User: A phenylalanine flanked by two arginines sits on a helix in this site, on the MTTase N-terminal domain of Bifidobacterium longum tRNA-2-methylthio-N(6)-dimethylallyladenosine synthase.

Target: GVFHIHTLGCQMNVHDSERIAGVLEANGYVPATEDQINDNDLDLLVLNTCAVRENAAERMYGTIGRFNRVKLVRPNLQIAVGGCMAQLDRKKIADTAPWVSAVFGTKNIEDLPKLLDQNRA

Starting nanobody: QVQLVESGGGVVQAGGSLRLSCAASGSTSFKFIVAWYRQAPGNVRRLVAAIDGGTGVANYEDSVRGRFTISRDNAENTVSLQMNSLKPEDTAIYYCNVDRFYAGGGDFYESWGQGTQVTVSS

Modelled complex:
């Protein structure tokens, strides 16, 4: 599938983004082109969270909440939430946002493809 | 900046029909997610229907499925909600919403209209 990684609320951690992309590419995913991003023509959107401040958490939950309505008209779009905030709040995100397909932390980036496959069945 | 204007509300008997329209000003096309919400007095605003302006795929809240149809008109740059078989429970202020759920070089944004009243009398 076609993927894009979007960083929320902090400076992008280039190493984590490269690791996420590398894991996805090794599992048959392809990075989205600029046109695909601009047209929202994605199979997977990864929200990479890098902040530990409460304002970053509010922005993360606000963004996640807006994707609920997107899933209503694009039910095949998978949404994954990772990074520092996902590491801290994994259970809360999973409990409050069932439309999120995978929640992964900085310590289990390599589990992402398995988590995505578990939600495809 | 997108400004949204709803129209088509009014008073109608139960079993009747109304057609709501949402028009966007400026250069924005309705290729984004467009939704209708409604809010009855003393209640929270709730989703009624949504359409992907790019693909045309639509979805509906269960209580309106089969009675309401959301559609787009690219020539008029409008999105409409056709409401048939109206019930008193459909009485509410109806709001149009546009959500650019993701944009590659830009920020996410969301816009709401001012609302239009629909009143269904028994």
């Amino acid at each position: 599938g076609v993927f894009h990684i979007h960083t929320l609320g902090c400076q992008m951690n280039v190493h984590d983004s490269e690791r996420i992309a590398g894991v996805l590419e090794a599992n048959g995913y392809v990075p989205a082109t600029e046109d695909q991003i601009n047209d929202n023509d994605l199979d997977l959107l990864v929200l990479n969270t890098c902040a530990v401040r409460e304002n970053a958490a509010e922005r993360m939950y606000g963004t996640i909440g807006r994707f609920n309505r997107v899933k209503l008209v694009r039910p095949n779009l998978q949404i994954a939430v990772g990074g520092c905030m996902a590491q801290l709040d994994r259970k809360k995100i999973a409990d409050t946002a069932p439309w999120v397909s995978a929640v992964f932390g900085t310590k289990n980036i390599e589990d992402l493809p398995k988590l995505l496959d578990q939600n495809r069945a | 900046q997108v400004q949204l204007v709803e129209s088509g509300g009014g008073v109608v008997q139960a079993g009747g029909s109304l057609r709501l329209s949402c028009a966007a000003s400026g250069s924005t096309s309705f290729k984004f997610i467009v939704a209708w919400y409604r809010q009855a007095p003393g209640n929270v605003r709730r989703l009624v229907a949504a359409i992907d302006g790019g693909t045309g795929v639509a979805n509906y809240e269960d209580s309106v499925r089969g009675r309401f149809t959301i559609s787009r008109d690219n020539a008029e740059n409008t999105v409409s909600l056709q409401m048939n078989s109206l019930k008193p429970e459909d009485t509410a202020i109806y709001y149009c919403n546009v959500d650019r759920f993701y944009a590659g070089g830009g920020d996410f944004y969301e816009s709401w209209g001012q609302g239009t009243q629909v009143t269904v009398s028994s």

How do they meet?

Advisor: Every structure and outcome here is computed, and none is measured in a lab. Numbering runs sequentially along each chain, without an antibody scheme.

In the binder's CDR3, Phe101 and Phe108 rest against that phenylalanine, target Phe67. Binder Asp99 pairs with target Arg66 and Arg69, and binder Glu110 with the latter. CDR2 meets target Leu72, Val73 and Arg74. Each variant is compared with the parent, the best binder so far.

User: What do Asn97Arg, Asp99Glu, Arg100Ile and Gly105Ser do?

Advisor: Together they are predicted to be neutral. Glu99 keeps the salt bridge to target Arg69 but loses the one to Arg66, and Arg97 brings a like charge near target Arg69. New backbone hydrogen bonds, including one from Ser105 to target His6, may compensate.

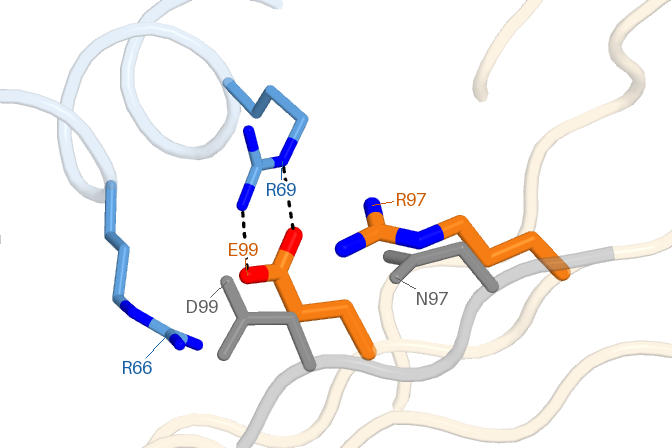
Asp99Glu and Asn97Arg near target Arg66 and Arg69, with old side chains gray, new ones orange and target residues blue. The close-ups each come from a single predicted structure, whose polar contacts are dashed; a bond that most other predictions lack is treated as absent in the text.

User: And Val57Ile, Asn97Gln, Asp99Trp and Tyr109Glu?

Advisor: Predicted affinity is about unchanged. Trp99 trades both salt bridges for packing against target Phe67, Arg69 and Val70, while Glu109 loses a backbone hydrogen bond to target Arg66. Packing may be able to stand in for charge pairing here.

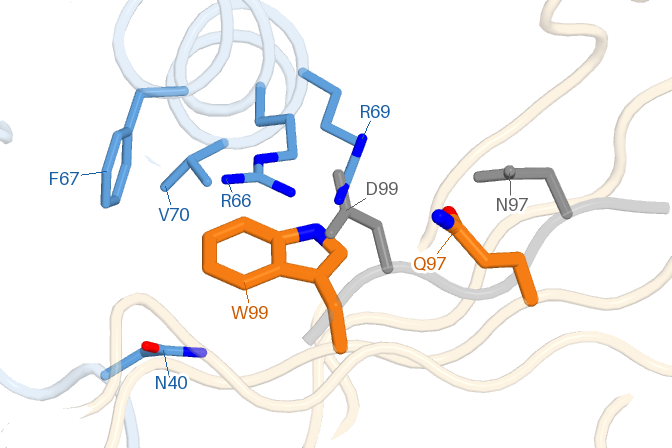
Asp99Trp and Asn97Gln with target Arg66, Phe67, Arg69 and Val70.

User: What about Asn59Arg with Tyr109Asp?

Advisor: The pair is expected to hurt. In the parent, Asn59 hydrogen-bonds to the backbone of target Leu72, and Tyr109 makes a backbone hydrogen bond to target Arg66. The variant cannot be placed reliably, so the cause is unclear.

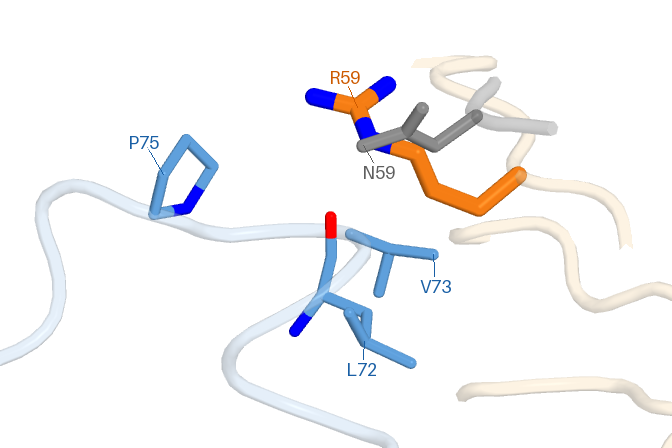
Asn59Arg beside target Leu72, Val73 and Pro75.

User: What comes of Tyr102Asp and Gly104Arg?

Advisor: They are predicted to be neutral, so the parent stays. Asp102 gives up tyrosine's packing against target His4, His6 and Ile37, while binder Arg104 gains a salt bridge to target Glu34. Binder Phe101 leaves its old partners for those the tyrosine vacates. The gains and losses may roughly cancel.

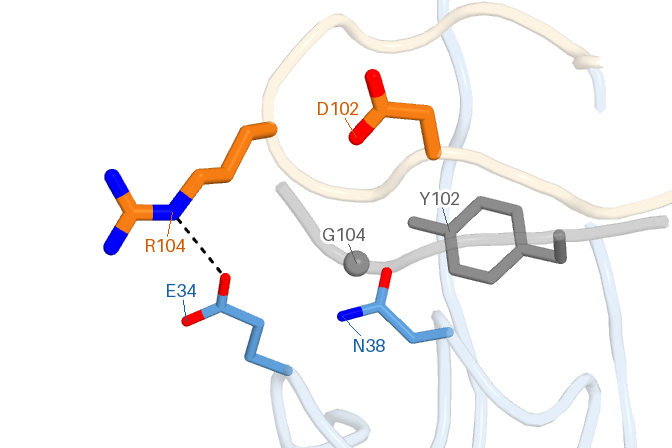
Tyr102Asp and Gly104Arg near target Glu34 and Asn38, with the old binder overlaid on the new pose.

User: How do Asp52Gln and Asn59Trp fare?

Advisor: Predicted affinity falls. The mutations remove the charge that pairs with target Arg74 and the small amide that bonds to target Leu72. Either could matter, but there is no trustworthy model of the new contacts.

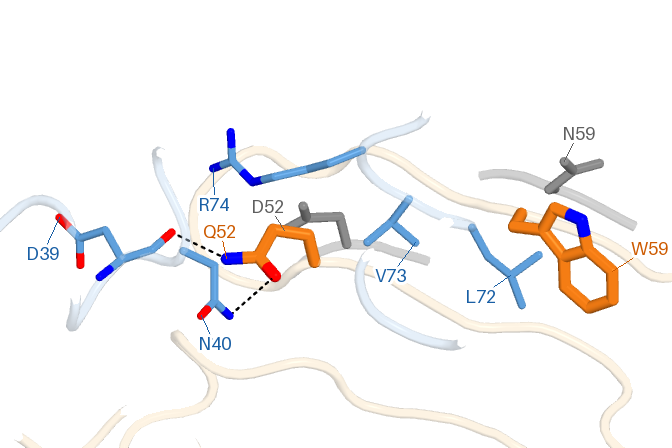
Asp52Gln and Asn59Trp with target Asp39, Asn40, Leu72, Val73 and Arg74.

User: Does Gly106Leu with Phe108Leu change anything?

Advisor: It is predicted to be beneficial, and this variant becomes the parent. Gly106 has no stable contact, whereas Leu106 nestles against target His6, Leu45, Thr63 and Phe67 and makes a backbone hydrogen bond to Arg66. Binder Leu108 gives up its predecessor's packing and only grazes target Arg66. Position 106 appears to take over this largely nonpolar patch, which suits a leucine.

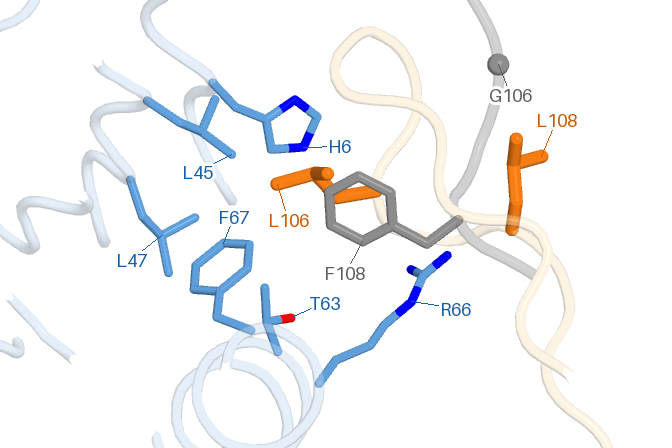
Phe108Leu and Gly106Leu among target His6, Leu45, Leu47, Thr63, Arg66 and Phe67.

User: What happens with Tyr102Asp and Leu106Gly?

Advisor: Predicted affinity drops. Gly106 has no side chain to fill the patch around target Phe67, and Asp102 loses tyrosine's packing on target Ile37 and Asn38. Since Tyr102Asp also occurs in a neutral variant, the missing leucine is the likelier cause, though it is not isolated.

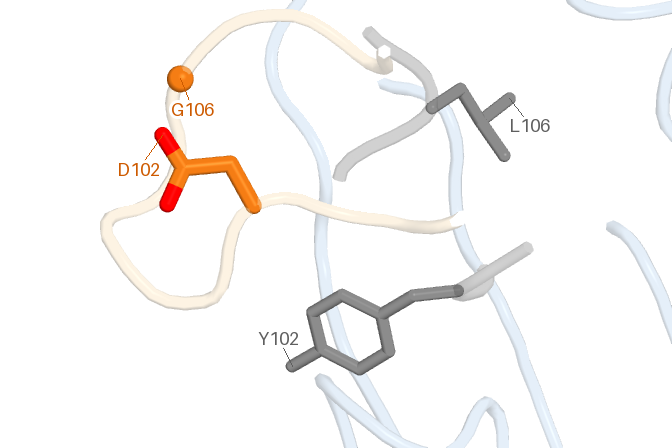
Leu106Gly and Tyr102Asp, with the old binder overlaid on the new pose.

User: And Leu106Phe with Leu108Tyr?

Advisor: This variant is predicted to be deleterious. Phe106 holds none of leucine's contacts, although Tyr108 leans on target Arg66. The patch may fit a branched side chain at 106 better than a rigid ring.

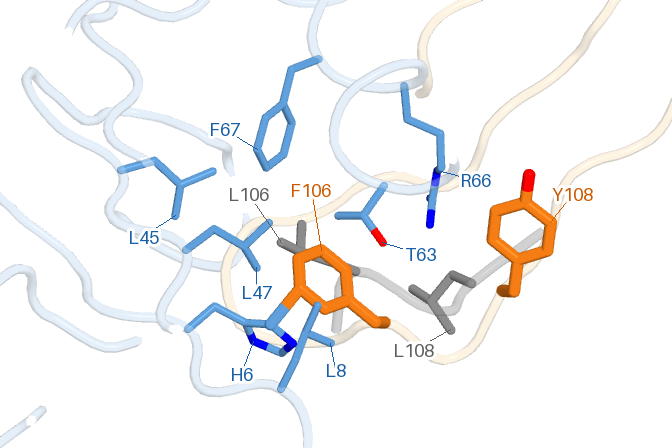
Leu106Phe and Leu108Tyr with target His6, Leu45, Thr63, Arg66 and Phe67.

User: What of Asp99Phe, Phe101Tyr, Gly104Arg and Gly105Thr?

Advisor: Predicted affinity rises, and all four pass into the new parent. Phe99 lies against target Arg66 and Arg69 in place of the salt bridges, and Tyr101 retains contact with target Asn40, Phe67 and Val70. Where glycine hardly reaches, Arg104 pairs with target Glu34, packs against Ile37 and makes a backbone hydrogen bond to His6. Binder Thr105 stays peripheral. No single mutation can take the credit.

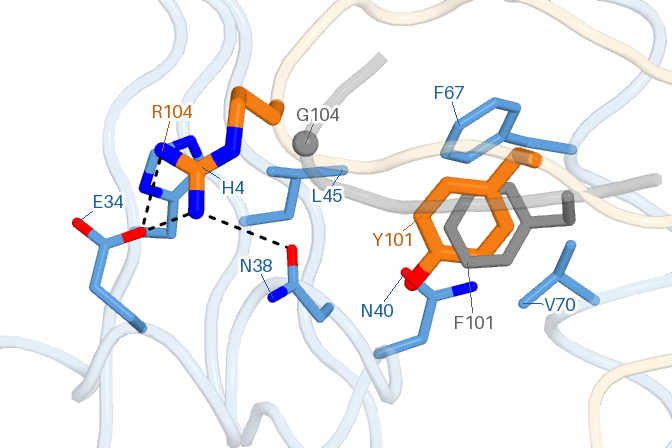
Phe101Tyr and Gly104Arg with target Glu34, Asn40, Phe67 and Val70.

User: How about Phe99Glu and Thr105Ile?

Advisor: They are expected to hurt badly. The ring lying against target Arg66 and Arg69 is gone, and no dependable pose shows what replaces it. Glu99 also appears in an earlier neutral variant, so the surrounding loop or Ile105 may matter.

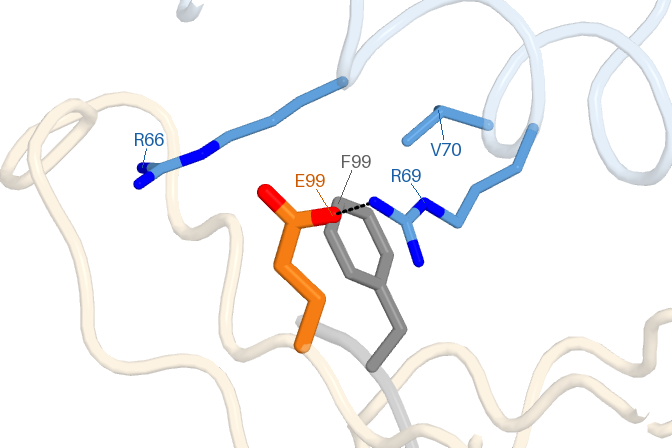
Phe99Glu near target Arg66, Arg69 and Val70.

User: What do Tyr101Arg and Arg104Tyr do?

Advisor: Predicted affinity falls sharply. The binder shifts, and Arg101 hydrogen-bonds to target Asn40 without covering Phe67 and Val70. Binder Tyr104 loses all of arginine's contacts, including the salt bridge to target Glu34. The swap plausibly mismatches both sites, offering a charge to nonpolar residues and a ring to an acid.

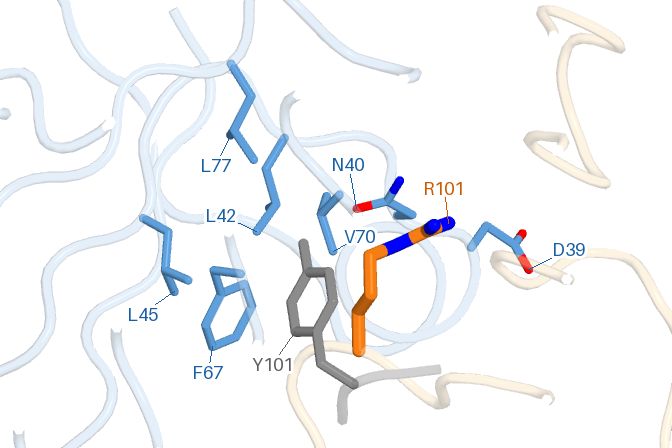
Tyr101Arg with target Asn40, Leu42, Leu45, Phe67 and Val70.

User: And Phe99Leu with Tyr102His?

Advisor: The pair is predicted to be strongly deleterious. Leu99 touches target Arg69 and Val70 but leaves Arg66, while binder His102 gains a hydrogen bond to target Asn38. Binder Asp52 and Val57 come away from target Val73. These mixed changes do not readily explain so large a loss.

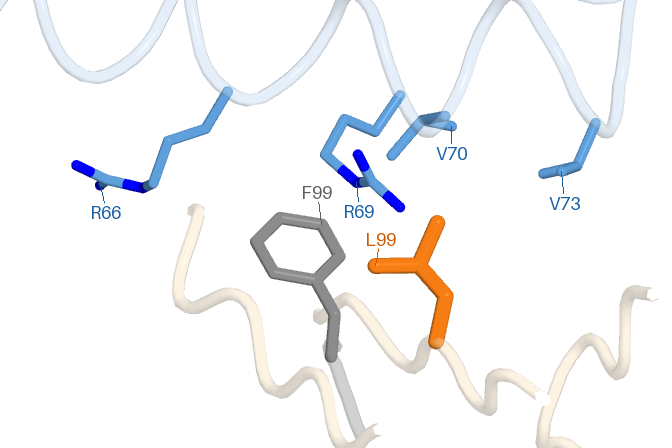
Phe99Leu beside target Arg66, Arg69, Val70 and Val73.

User: What follows from Asp52Met, Asn97Tyr, Arg104Leu and Leu108Phe?

Advisor: Predicted affinity falls steeply. Met52 and Leu104 cannot form the parent's salt bridges to target Arg74 and Glu34. Tyr97 preserves a hydrogen bond to target Arg69, and Phe108 reaches target Phe67, so the lost charge pairs seem the likelier explanation.

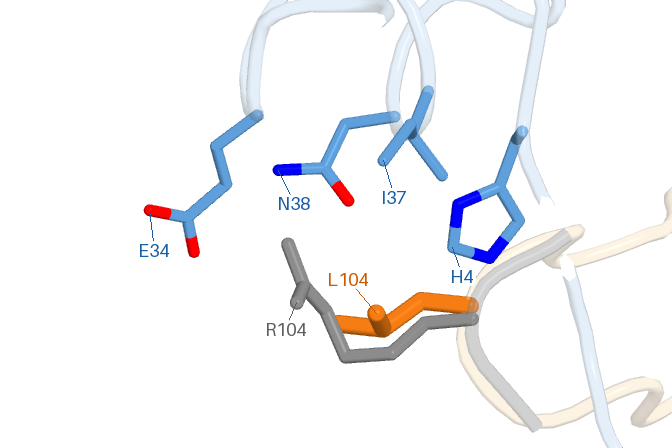
Arg104Leu with target His4, Glu34, Ile37 and Asn38.

User: How do Phe32Tyr and Leu108Phe fare?

Advisor: They are expected to help, making this the parent. Phe108 keeps leucine's contacts with target Thr63 and Arg66 and adds Phe67. Binder residue 32 has no lasting contact either way. Ring-to-ring packing is a plausible reason, though an indirect effect of Tyr32 remains possible.

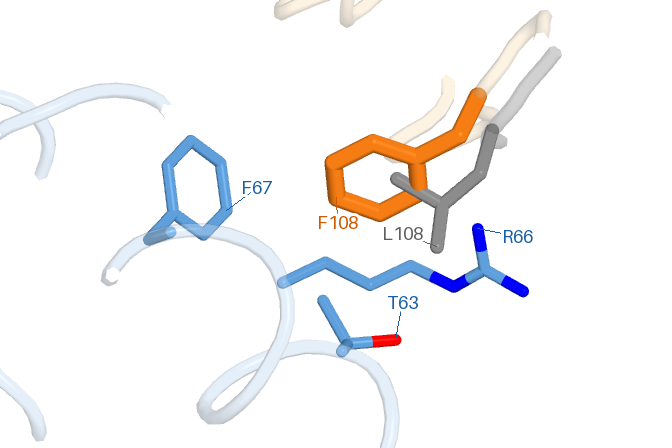
Leu108Phe with target Thr63, Arg66 and Phe67.

User: What about Phe99Tyr with Glu110Trp?

Advisor: That variant is predicted to be deleterious. Tyr99 adds packing and a hydrogen bond to the backbone of target Arg66, but Trp110 forfeits the salt bridge to target Arg69. That loss, with smaller ones elsewhere, may outweigh the additions.

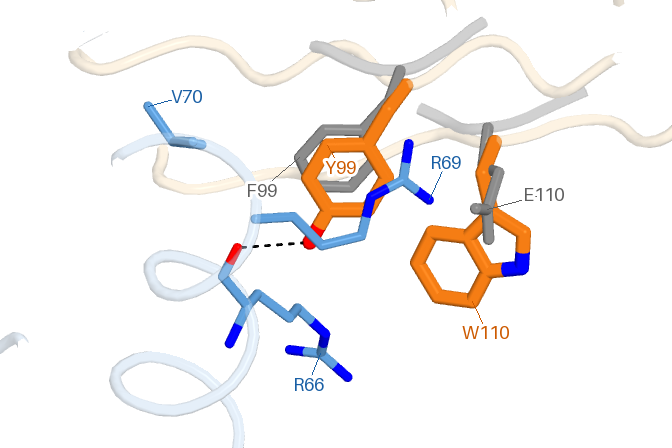
Phe99Tyr and Glu110Trp near target Arg66, Arg69 and Val70.

User: And Asp52Thr with Phe108Ser?

Advisor: Predicted affinity falls a long way. Thr52 loses the salt bridge to target Arg74 and the packing on Val73, while binder Ser108 no longer covers target Thr63 and Phe67. Two separate parts of the interface probably weaken at once.

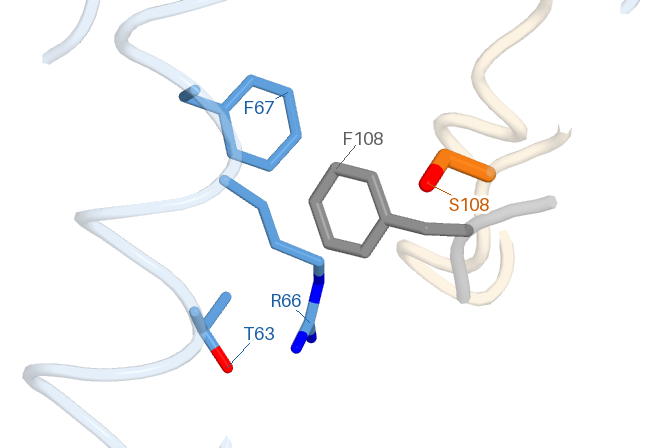
Phe108Ser with target Thr63, Arg66 and Phe67.

User: Which design is best overall?

Advisor: The one carrying Phe32Tyr, Asp99Phe, Phe101Tyr, Gly104Arg, Gly105Thr and Gly106Leu, with Phe108 restored. Its predicted affinity is far above the starting design's, and its interface is modelled with confidence.

Final sequence: QVQLVESGGGVVQAGGSLRLSCAASGSTSFKYIVAWYRQAPGNVRRLVAAIDGGTGVANYEDSVRGRFTISRDNAENTVSLQMNSLKPEDTAIYYCNVFRYYARTLDFYESWGQGTQVTVSS

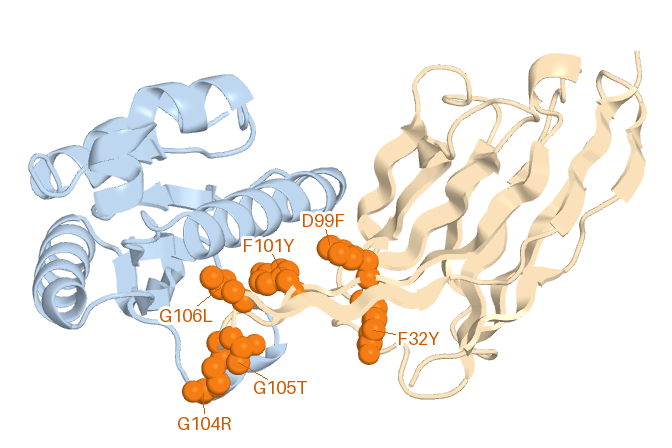
The final complex, with the target pale blue, the binder pale orange and side chains that differ from the start as orange spheres.

User: What does this target want from a binder?

Advisor: The predictions favor nonpolar cover around target Phe67, supplied by the binder's Leu106 and aromatic rings at 101 and 108. Around that core they favor complementary charges: binder Asp52 for target Arg74, binder Arg104 for target Glu34, and binder Glu110 for target Arg69. Binder Phe99 also lies against that last arginine, and binder Asn59 bonds to the backbone of target Leu72.

Because the mutations come in groups, each preference is an inference. With that caution, the predictions argue against removing those charges, or placing bulky residues at binder position 59, arginine at 101, glycine or phenylalanine at 106, or serine at 108.